# Substitutions at an antibody interface with an ArsR-family regulator

The starting design is an antibody Fv that engages an ArsR-family transcriptional regulator through loops from both chains.

Target sequence: MYGHNGRVTTHPAPSPTQTDDCRPSLTVSPLSLDDAQDFARIFKAVADPTRLRLVSLVAAHEQQEACVCDLTEPVGLGQPTVSHHLKILVDAGVLHREKRGIWSYYSLEADTLNRLSAFLSPE

Starting design: VH: QVQLQQSGPRLVRPSQTLSLTCAISGDSISSGNYYWSWIRQSPSRGLEWLGRTVVSEEPLNDYAVSVKSRITVNPDTSRNQFTLQLNSVTPEDTALYYCARDLGLDDYTYLAYWGQGTLVTVSS VL: QSALTQPASVSGSPGQSITISCTGTSSEIGDDYDVTWYQQHPDKAPKVLLYYDSFRPSGVSSRFSGSKSGNTASLTISGLQAEDQADYHCSSSGIDIPFVFGGGTKLTVL

Backbone model:
Amino acid sequence: MYGHNGRVTTHPAPSPTQTDDCRPSLTVSPLSLDDAQDFARIFKAVADPTRLRLVSLVAAHEQQEACVCDLTEPVGLGQPTVSHHLKILVDAGVLHREKRGIWSYYSLEADTLNRLSAFLSPE
Amino acid sequence: QVQLQQSGPRLVRPSQTLSLTCAISGDSISSGNYYWSWIRQSPSRGLEWLGRTVVSEEPLNDYAVSVKSRITVNPDTSRNQFTLQLNSVTPEDTALYYCARDLGLDDYTYLAYWGQGTLVTVSS
Amino acid sequence: QSALTQPASVSGSPGQSITISCTGTSSEIGDDYDVTWYQQHPDKAPKVLLYYDSFRPSGVSSRFSGSKSGNTASLTISGLQAEDQADYHCSSSGIDIPFVFGGGTKLTVL
Repeated sequence: MYGHNGRVTTHPAPSPTQTDDCRPSLTVSPLSLDDAQDFARIFKAVADPTRLRLVSLVAAHEQQEACVCDLTEPVGLGQPTVSHHLKILVDAGVLHREKRGIWSYYSLEADTLNRLSAFLSPE
Repeated sequence: QVQLQQSGPRLVRPSQTLSLTCAISGDSISSGNYYWSWIRQSPSRGLEWLGRTVVSEEPLNDYAVSVKSRITVNPDTSRNQFTLQLNSVTPEDTALYYCARDLGLDDYTYLAYWGQGTLVTVSS
Repeated sequence: QSALTQPASVSGSPGQSITISCTGTSSEIGDDYDVTWYQQHPDKAPKVLLYYDSFRPSGVSSRFSGSKSGNTASLTISGLQAEDQADYHCSSSGIDIPFVFGGGTKLTVL
């Protein structure tokens, strides 16, 4: 039933080279179940004061990456607890973990944070 | 120097709960600096990690998939110890049980200090 | 559940070098995982020999060395001594698996 280009519908076909603006937003359309589940998983991962602080510290660290040893003192928690929180953030796609030799480095997953920001924007 | 002293019954009947205690001296479980683990050993399966706990804002626990539905590991900060409870035991749970301090670096496990071991037999 | 694969037994004469292997899949022991080796004498708890694939804790002889290539870790014992007769266990851990052991290797010093 959907017609473009010379039918009763006058809407032009979307350009195939347009931006990646297919991201869900509060003001664009109601969320599908799949999108709601995906966002809920991400929100649950960041809905914790310690995890928010860890994300902020990673973002503020030199080259926007940090190992767990750089994060324990600022949050005031033992290394097992910090590693636990970092795993939650990695599993949700908020942080990326890369092992370099014997050390693990954590960095932001910008795509995930941008999706969250775009979703919450009233625009 | 860190020492781990185990206690608990050595004979448990099938379908009952196996309960063991590991008392810590020379370190504080409440510091949150280390995980505290339970491991068992049998001739047929060798060494088998069961689970661990760490004191944090609230206790954090990891359990092996093979026992996840039956196991609980709890810290006791007031007595500086931690416990293993394994429900619904069968003869397959007969093993030498150890507690250990887990170094816990970046999700890594490194068991430097071990209890003396407790041989638990599950039998009628 | 799945265990890392080790030879069931290995033997050597005093003064020789021997190597014990520990093999798994890339999701058990690959580049994102760290290997620990334990020595266990009869009726004793295991004792750490190596961690982070090749690092020795204080007090462990330099005769013990380790390496990892691909999905196989190796423990090498040089200059075998009678006291080296024991069981040897590897383990692997990473962000996805807190802990998995190998089946163990019985070393006999002839």

Numbering is sequential along each chain. The heavy chain gathers around target Q79, P80, T81 and H84, a helical stretch, while the light chain reaches target K87, R97, K99 and I102. All structures and outcomes here come from computation, and none is measured.

## 1. Heavy-chain L105T/Y108F

In CDR-H3, L105 makes a backbone hydrogen bond to target Q79, while Y108 has no persistent contact. Predicted binding is essentially unchanged, so the starting design remains the incumbent.

T105 rests against target Q79, possibly offsetting the loss of backbone hydrogen bonds from heavy-chain positions 104–106. F108 stays unengaged.

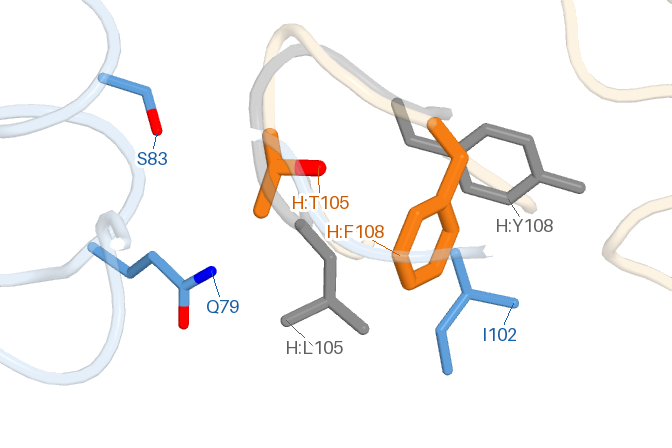
Heavy-chain L105T/Y108F near target Q79, S83 and I102, with old side chains gray, new ones orange and target residues blue. These views use one predicted model apiece and draw its polar contacts as dashes; the description keeps to bonds found in a majority of the models.

## 2. Heavy-chain Y35W/L105I

Y35 in CDR-H1 lies against target P80, and L105 has its backbone hydrogen bond to target Q79. The pair is expected to enhance affinity, and this variant becomes the incumbent.

W35 keeps the proline contact with a larger ring, while I105 exchanges the hydrogen bond for packing against target I102 and W103. Better nonpolar burial is a plausible cause, though neither substitution can be credited alone.

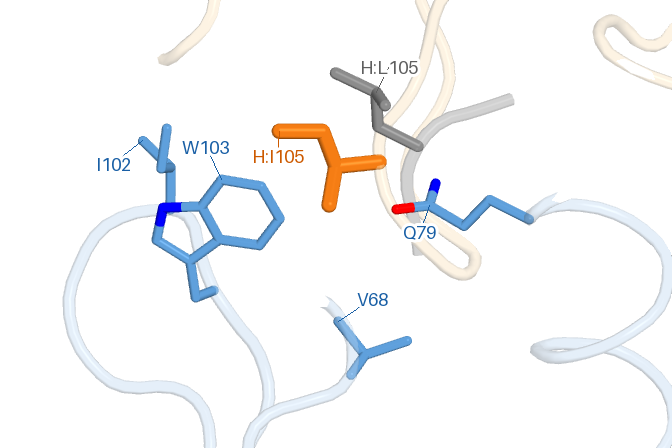
Heavy-chain L105I with target V68, Q79, I102 and W103.

## 3. Heavy-chain E57V and light-chain I95E

E57 in CDR-H2 hydrogen-bonds to target T50, and I95 in CDR-L3 leans on target R97. The calculation disfavors this variant.

V57 loses the hydrogen bond and only grazes target L77. E95 keeps the arginine contact and adds a backbone hydrogen bond to target K87, but sits near target D91. Charge repulsion and the lost bond may both contribute.

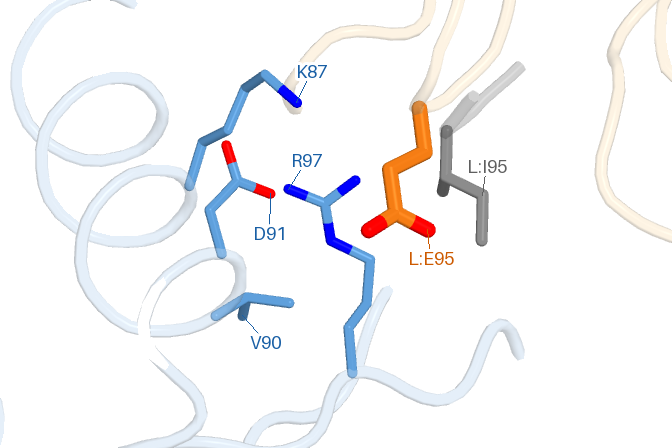
Light-chain I95E with target K87, V90, D91 and R97.

## 4. Heavy-chain Y108D and light-chain Y52M

In the incumbent, Y108 lies against target K99, and Y52 in CDR-L2 against target I102. Replacing both is predicted to impair binding.

D108 forms a salt bridge with the lysine, and M52 still meets the isoleucine. Broad aromatic rings may suit these aliphatic surfaces better than a short carboxylate or a flexible methionine.

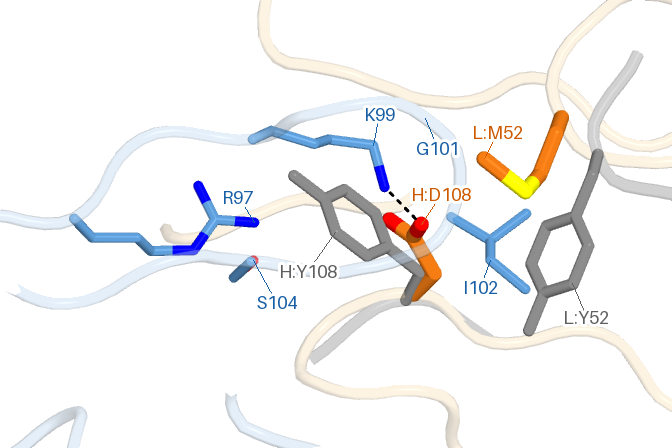
Heavy-chain Y108D and light-chain Y52M near target R97, K99 and I102.

## 5. Heavy-chain Y34M/Y108Q

Y34 in CDR-H1 only brushes target P80, whereas Y108 packs against target K99. Affinity is expected to fall, and both tyrosines stay.

M34 remains peripheral, and Q108 makes only glancing contact with target R97, K99 and I102. Heavy-chain E58 gains contacts with target T81 and H85 as heavy-chain S56 loses its packing. Removal of the Y108 ring is again a plausible cost.

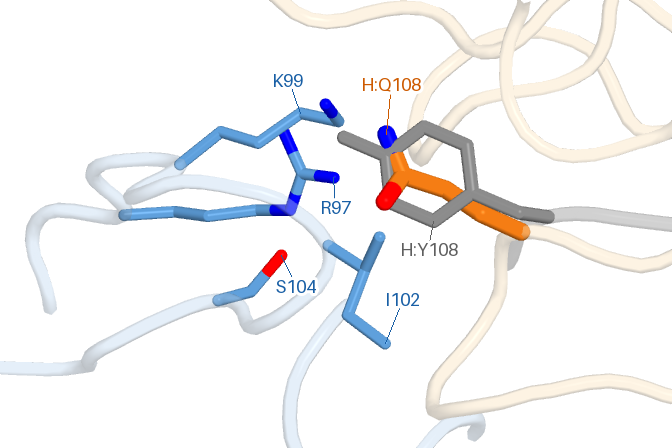
Heavy-chain Y108Q with target R97, K99, I102 and S104.

## 6. Heavy-chain Y34F and light-chain F55Y

Y34 sits at the fringe of target P80, and F55 in CDR-L2 contacts target I102. The calculation shows no clear preference, so the incumbent stands.

Both new rings reproduce the old contacts, suggesting that a hydroxyl matters little at either site.

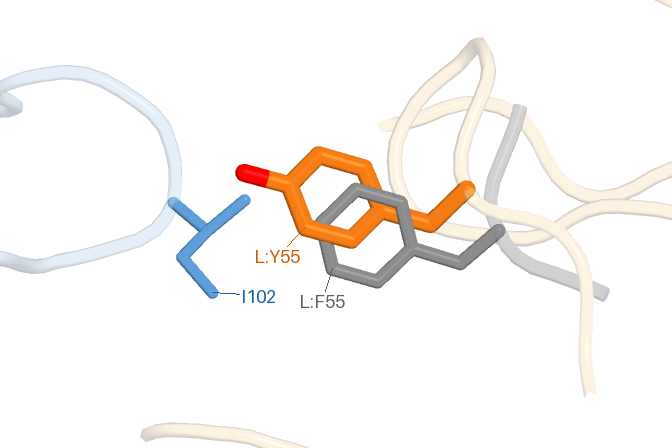
Light-chain F55Y beside target I102.

## 7. Heavy-chain G104D and light-chain F55D

G104 in CDR-H3 makes a backbone hydrogen bond to target Q79, while F55 rests on target I102. This variant is predicted to diminish binding.

D104 preserves the bond, but D55 has no lasting target contact. Lost nonpolar packing may contribute, or the heavy-chain loop may accommodate a charged side chain less easily than glycine.

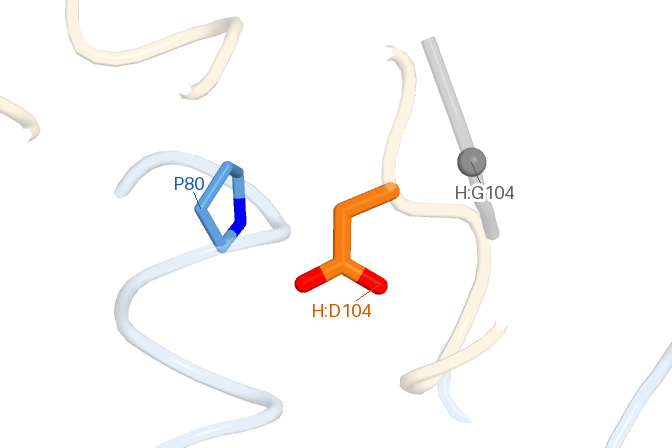
Heavy-chain G104D beside target P80.

## 8. Heavy-chain S56L/G104H

S56 in CDR-H2 nestles against target T81 and hydrogen-bonds to it, and G104 has its backbone bond to target Q79. The substitutions are expected to reduce affinity sharply.

The modelled complex is too uncertain for contacts to be read. Leucine lacks serine's hydroxyl, and both replacements add bulk close to the target helix, so crowding is possible but conjectural.

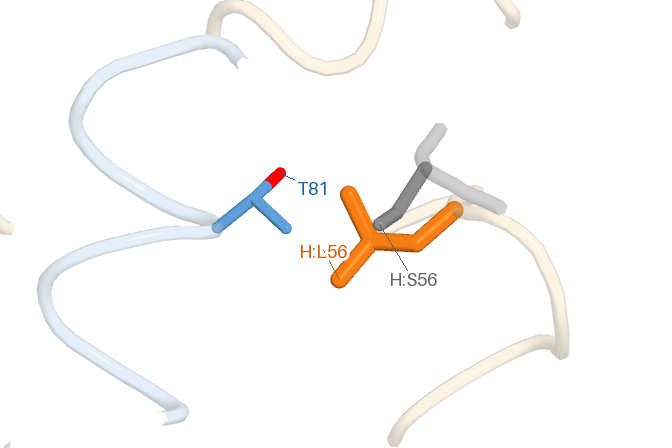
Heavy-chain S56L beside target T81.

## 9. Heavy-chain L60F/D107Y

L60 in CDR-H2 lies across target T81 and H84, and D107 in CDR-H3 forms a salt bridge with target R97. Predicted binding holds about level, and neither substitution is kept.

F60 retains leucine's contacts. Y107 packs against target S83, K87 and R97, hydrogen-bonding to target Y106 and the backbone of S83 and K87. Light-chain D32 takes over the salt bridge, while light-chain F55 loses its packing. These gains and losses may cancel.

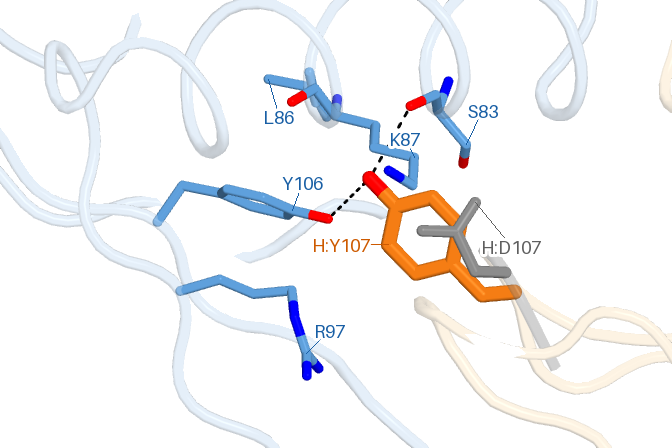
Heavy-chain D107Y with target S83, K87, R97 and Y106.

## 10. Heavy-chain N33S and light-chain D32L

N33 in CDR-H1 skims target G78 and P80, and D32 in CDR-L1 lightly touches target K99. The pair is disfavored by the calculation.

S33 still grazes the proline, and L32 has no stable contact. Such marginal changes do not explain the result, although removing an acid near a basic patch could matter.

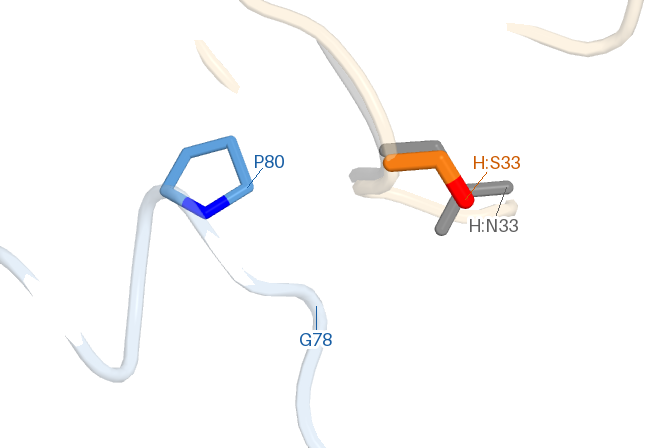
Heavy-chain N33S with target G78 and P80.

## 11. Heavy-chain W35Y/G104I

W35 covers target P80, and G104 makes its backbone hydrogen bond to target Q79. Binding is predicted to suffer, leaving the incumbent in place.

Y35 and I104 both meet the proline, but the backbone bond disappears. Heavy-chain D107 gains a hydrogen bond to target S104 as heavy-chain D106 loses one to target Y106. Either the smaller ring or the loss of glycine could be responsible.

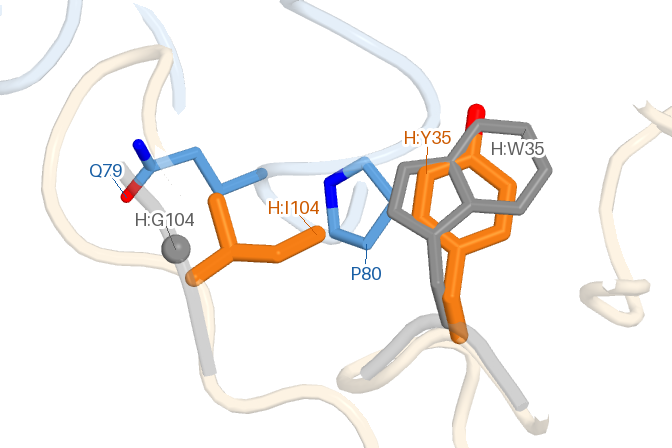
Heavy-chain W35Y/G104I with target Q79 and P80.

## 12. Heavy-chain L60Y/I105S

L60 contacts target T81 and H84, while I105 sits against target I102 and W103. Together the substitutions are expected to reduce affinity.

Y60 keeps its partners and adds packing and a hydrogen bond with target H85, but S105 only brushes target Q79 and S83. Nearby contacts also shift, with heavy-chain V54 no longer resting on target P80. Losing the nonpolar isoleucine is the likelier cost, though it is not isolated.

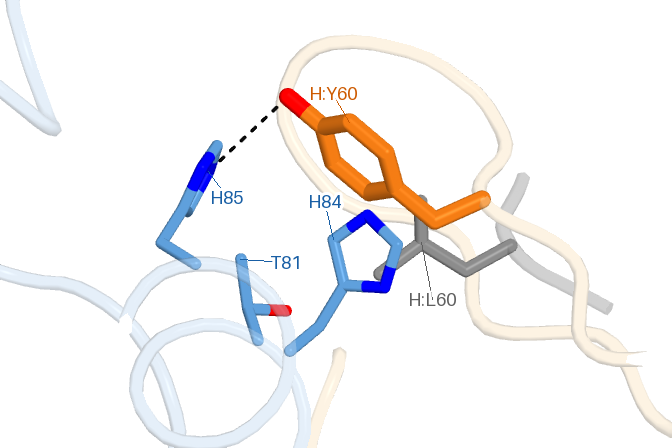
Heavy-chain L60Y with target T81, H84 and H85.

## 13. Heavy-chain N33Q/D106T

N33 grazes target G78 and P80. D106 in CDR-H3 packs against target V68 and S104 and hydrogen-bonds to target S83, S104 and Y106. Expected affinity scarcely moves, and the incumbent is retained.

Q33 stays peripheral, and T106 gives up the hydrogen bonds. Compensation may come from light-chain Y52, which bonds to the backbone of target G101, and light-chain D96, which pairs with target K87.

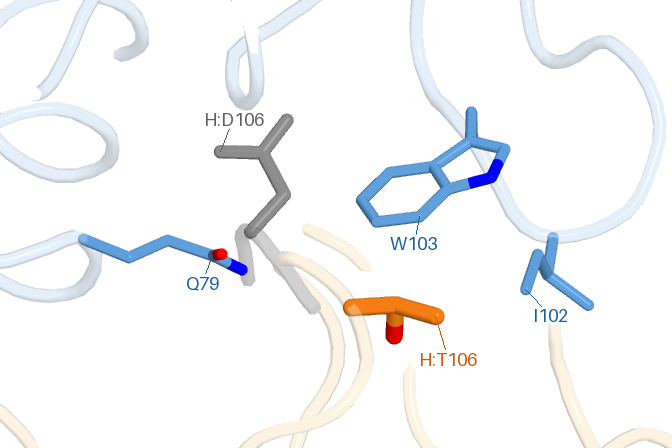
Heavy-chain D106T near target Q79, I102 and W103, with the old binder superimposed on the new pose.

## 14. Heavy-chain D107F and light-chain D34L

D107 forms a salt bridge with target R97, as D34 in CDR-L1 does with target K99. The variant is predicted to improve binding and becomes the incumbent.

F107 settles against target S83 and K87, and L34 against target K99 and I102. Light-chain D32 and D96 now pair with target R97 and K87, respectively. Added packing and replacement salt bridges plausibly outweigh the lost light-chain F55 contact and the approach of heavy-chain E57 to the like-charged target D48.

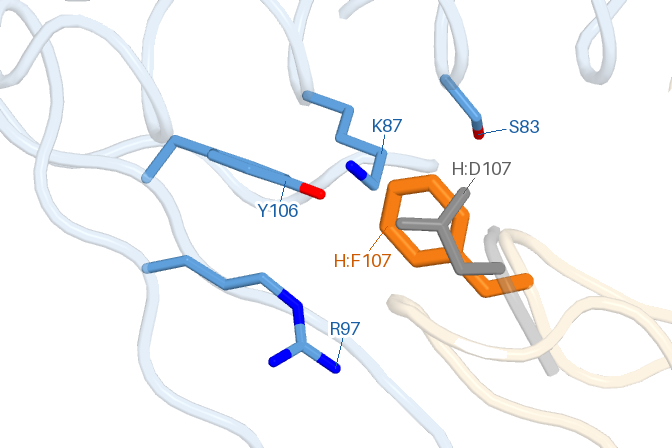
Heavy-chain D107F with target S83, K87, R97 and Y106.

## Final design and target preferences

Variant 14 is the best overall, carrying heavy-chain Y35W/L105I/D107F and light-chain D34L. It is predicted to bind far better than the start, with a confidently modelled interface.

Final design: VH: QVQLQQSGPRLVRPSQTLSLTCAISGDSISSGNYWWSWIRQSPSRGLEWLGRTVVSEEPLNDYAVSVKSRITVNPDTSRNQFTLQLNSVTPEDTALYYCARDLGIDFYTYLAYWGQGTLVTVSS VL: QSALTQPASVSGSPGQSITISCTGTSSEIGDDYLVTWYQQHPDKAPKVLLYYDSFRPSGVSSRFSGSKSGNTASLTISGLQAEDQADYHCSSSGIDIPFVFGGGTKLTVL

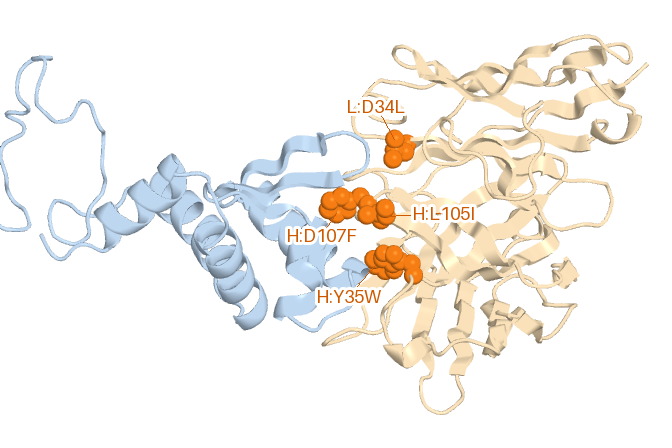
The final complex, with the target pale blue, the binder pale orange and side chains that differ from the start as orange spheres.

The predictions favor nonpolar packing across the site: heavy-chain W35 on target P80, heavy-chain I105 on target W103, heavy-chain F107 on target S83 and K87, and light-chain L34 on target K99 and I102. These arrive in pairs, so their individual shares are unresolved. Aromatic rings appear to suit heavy-chain 108 and light-chain 52, and nonpolar side chains suit heavy-chain 60 and light-chain 95.

Polar support comes from heavy-chain S56, E57 and D106, though the last appears replaceable, and from light-chain D32 and D96 facing target R97 and K87. The calculation disfavors variants that enlarge heavy-chain G104, especially together with S56, put serine at heavy-chain 105, remove the ring at heavy-chain 108, or place an acid at light-chain 95 beside target D91.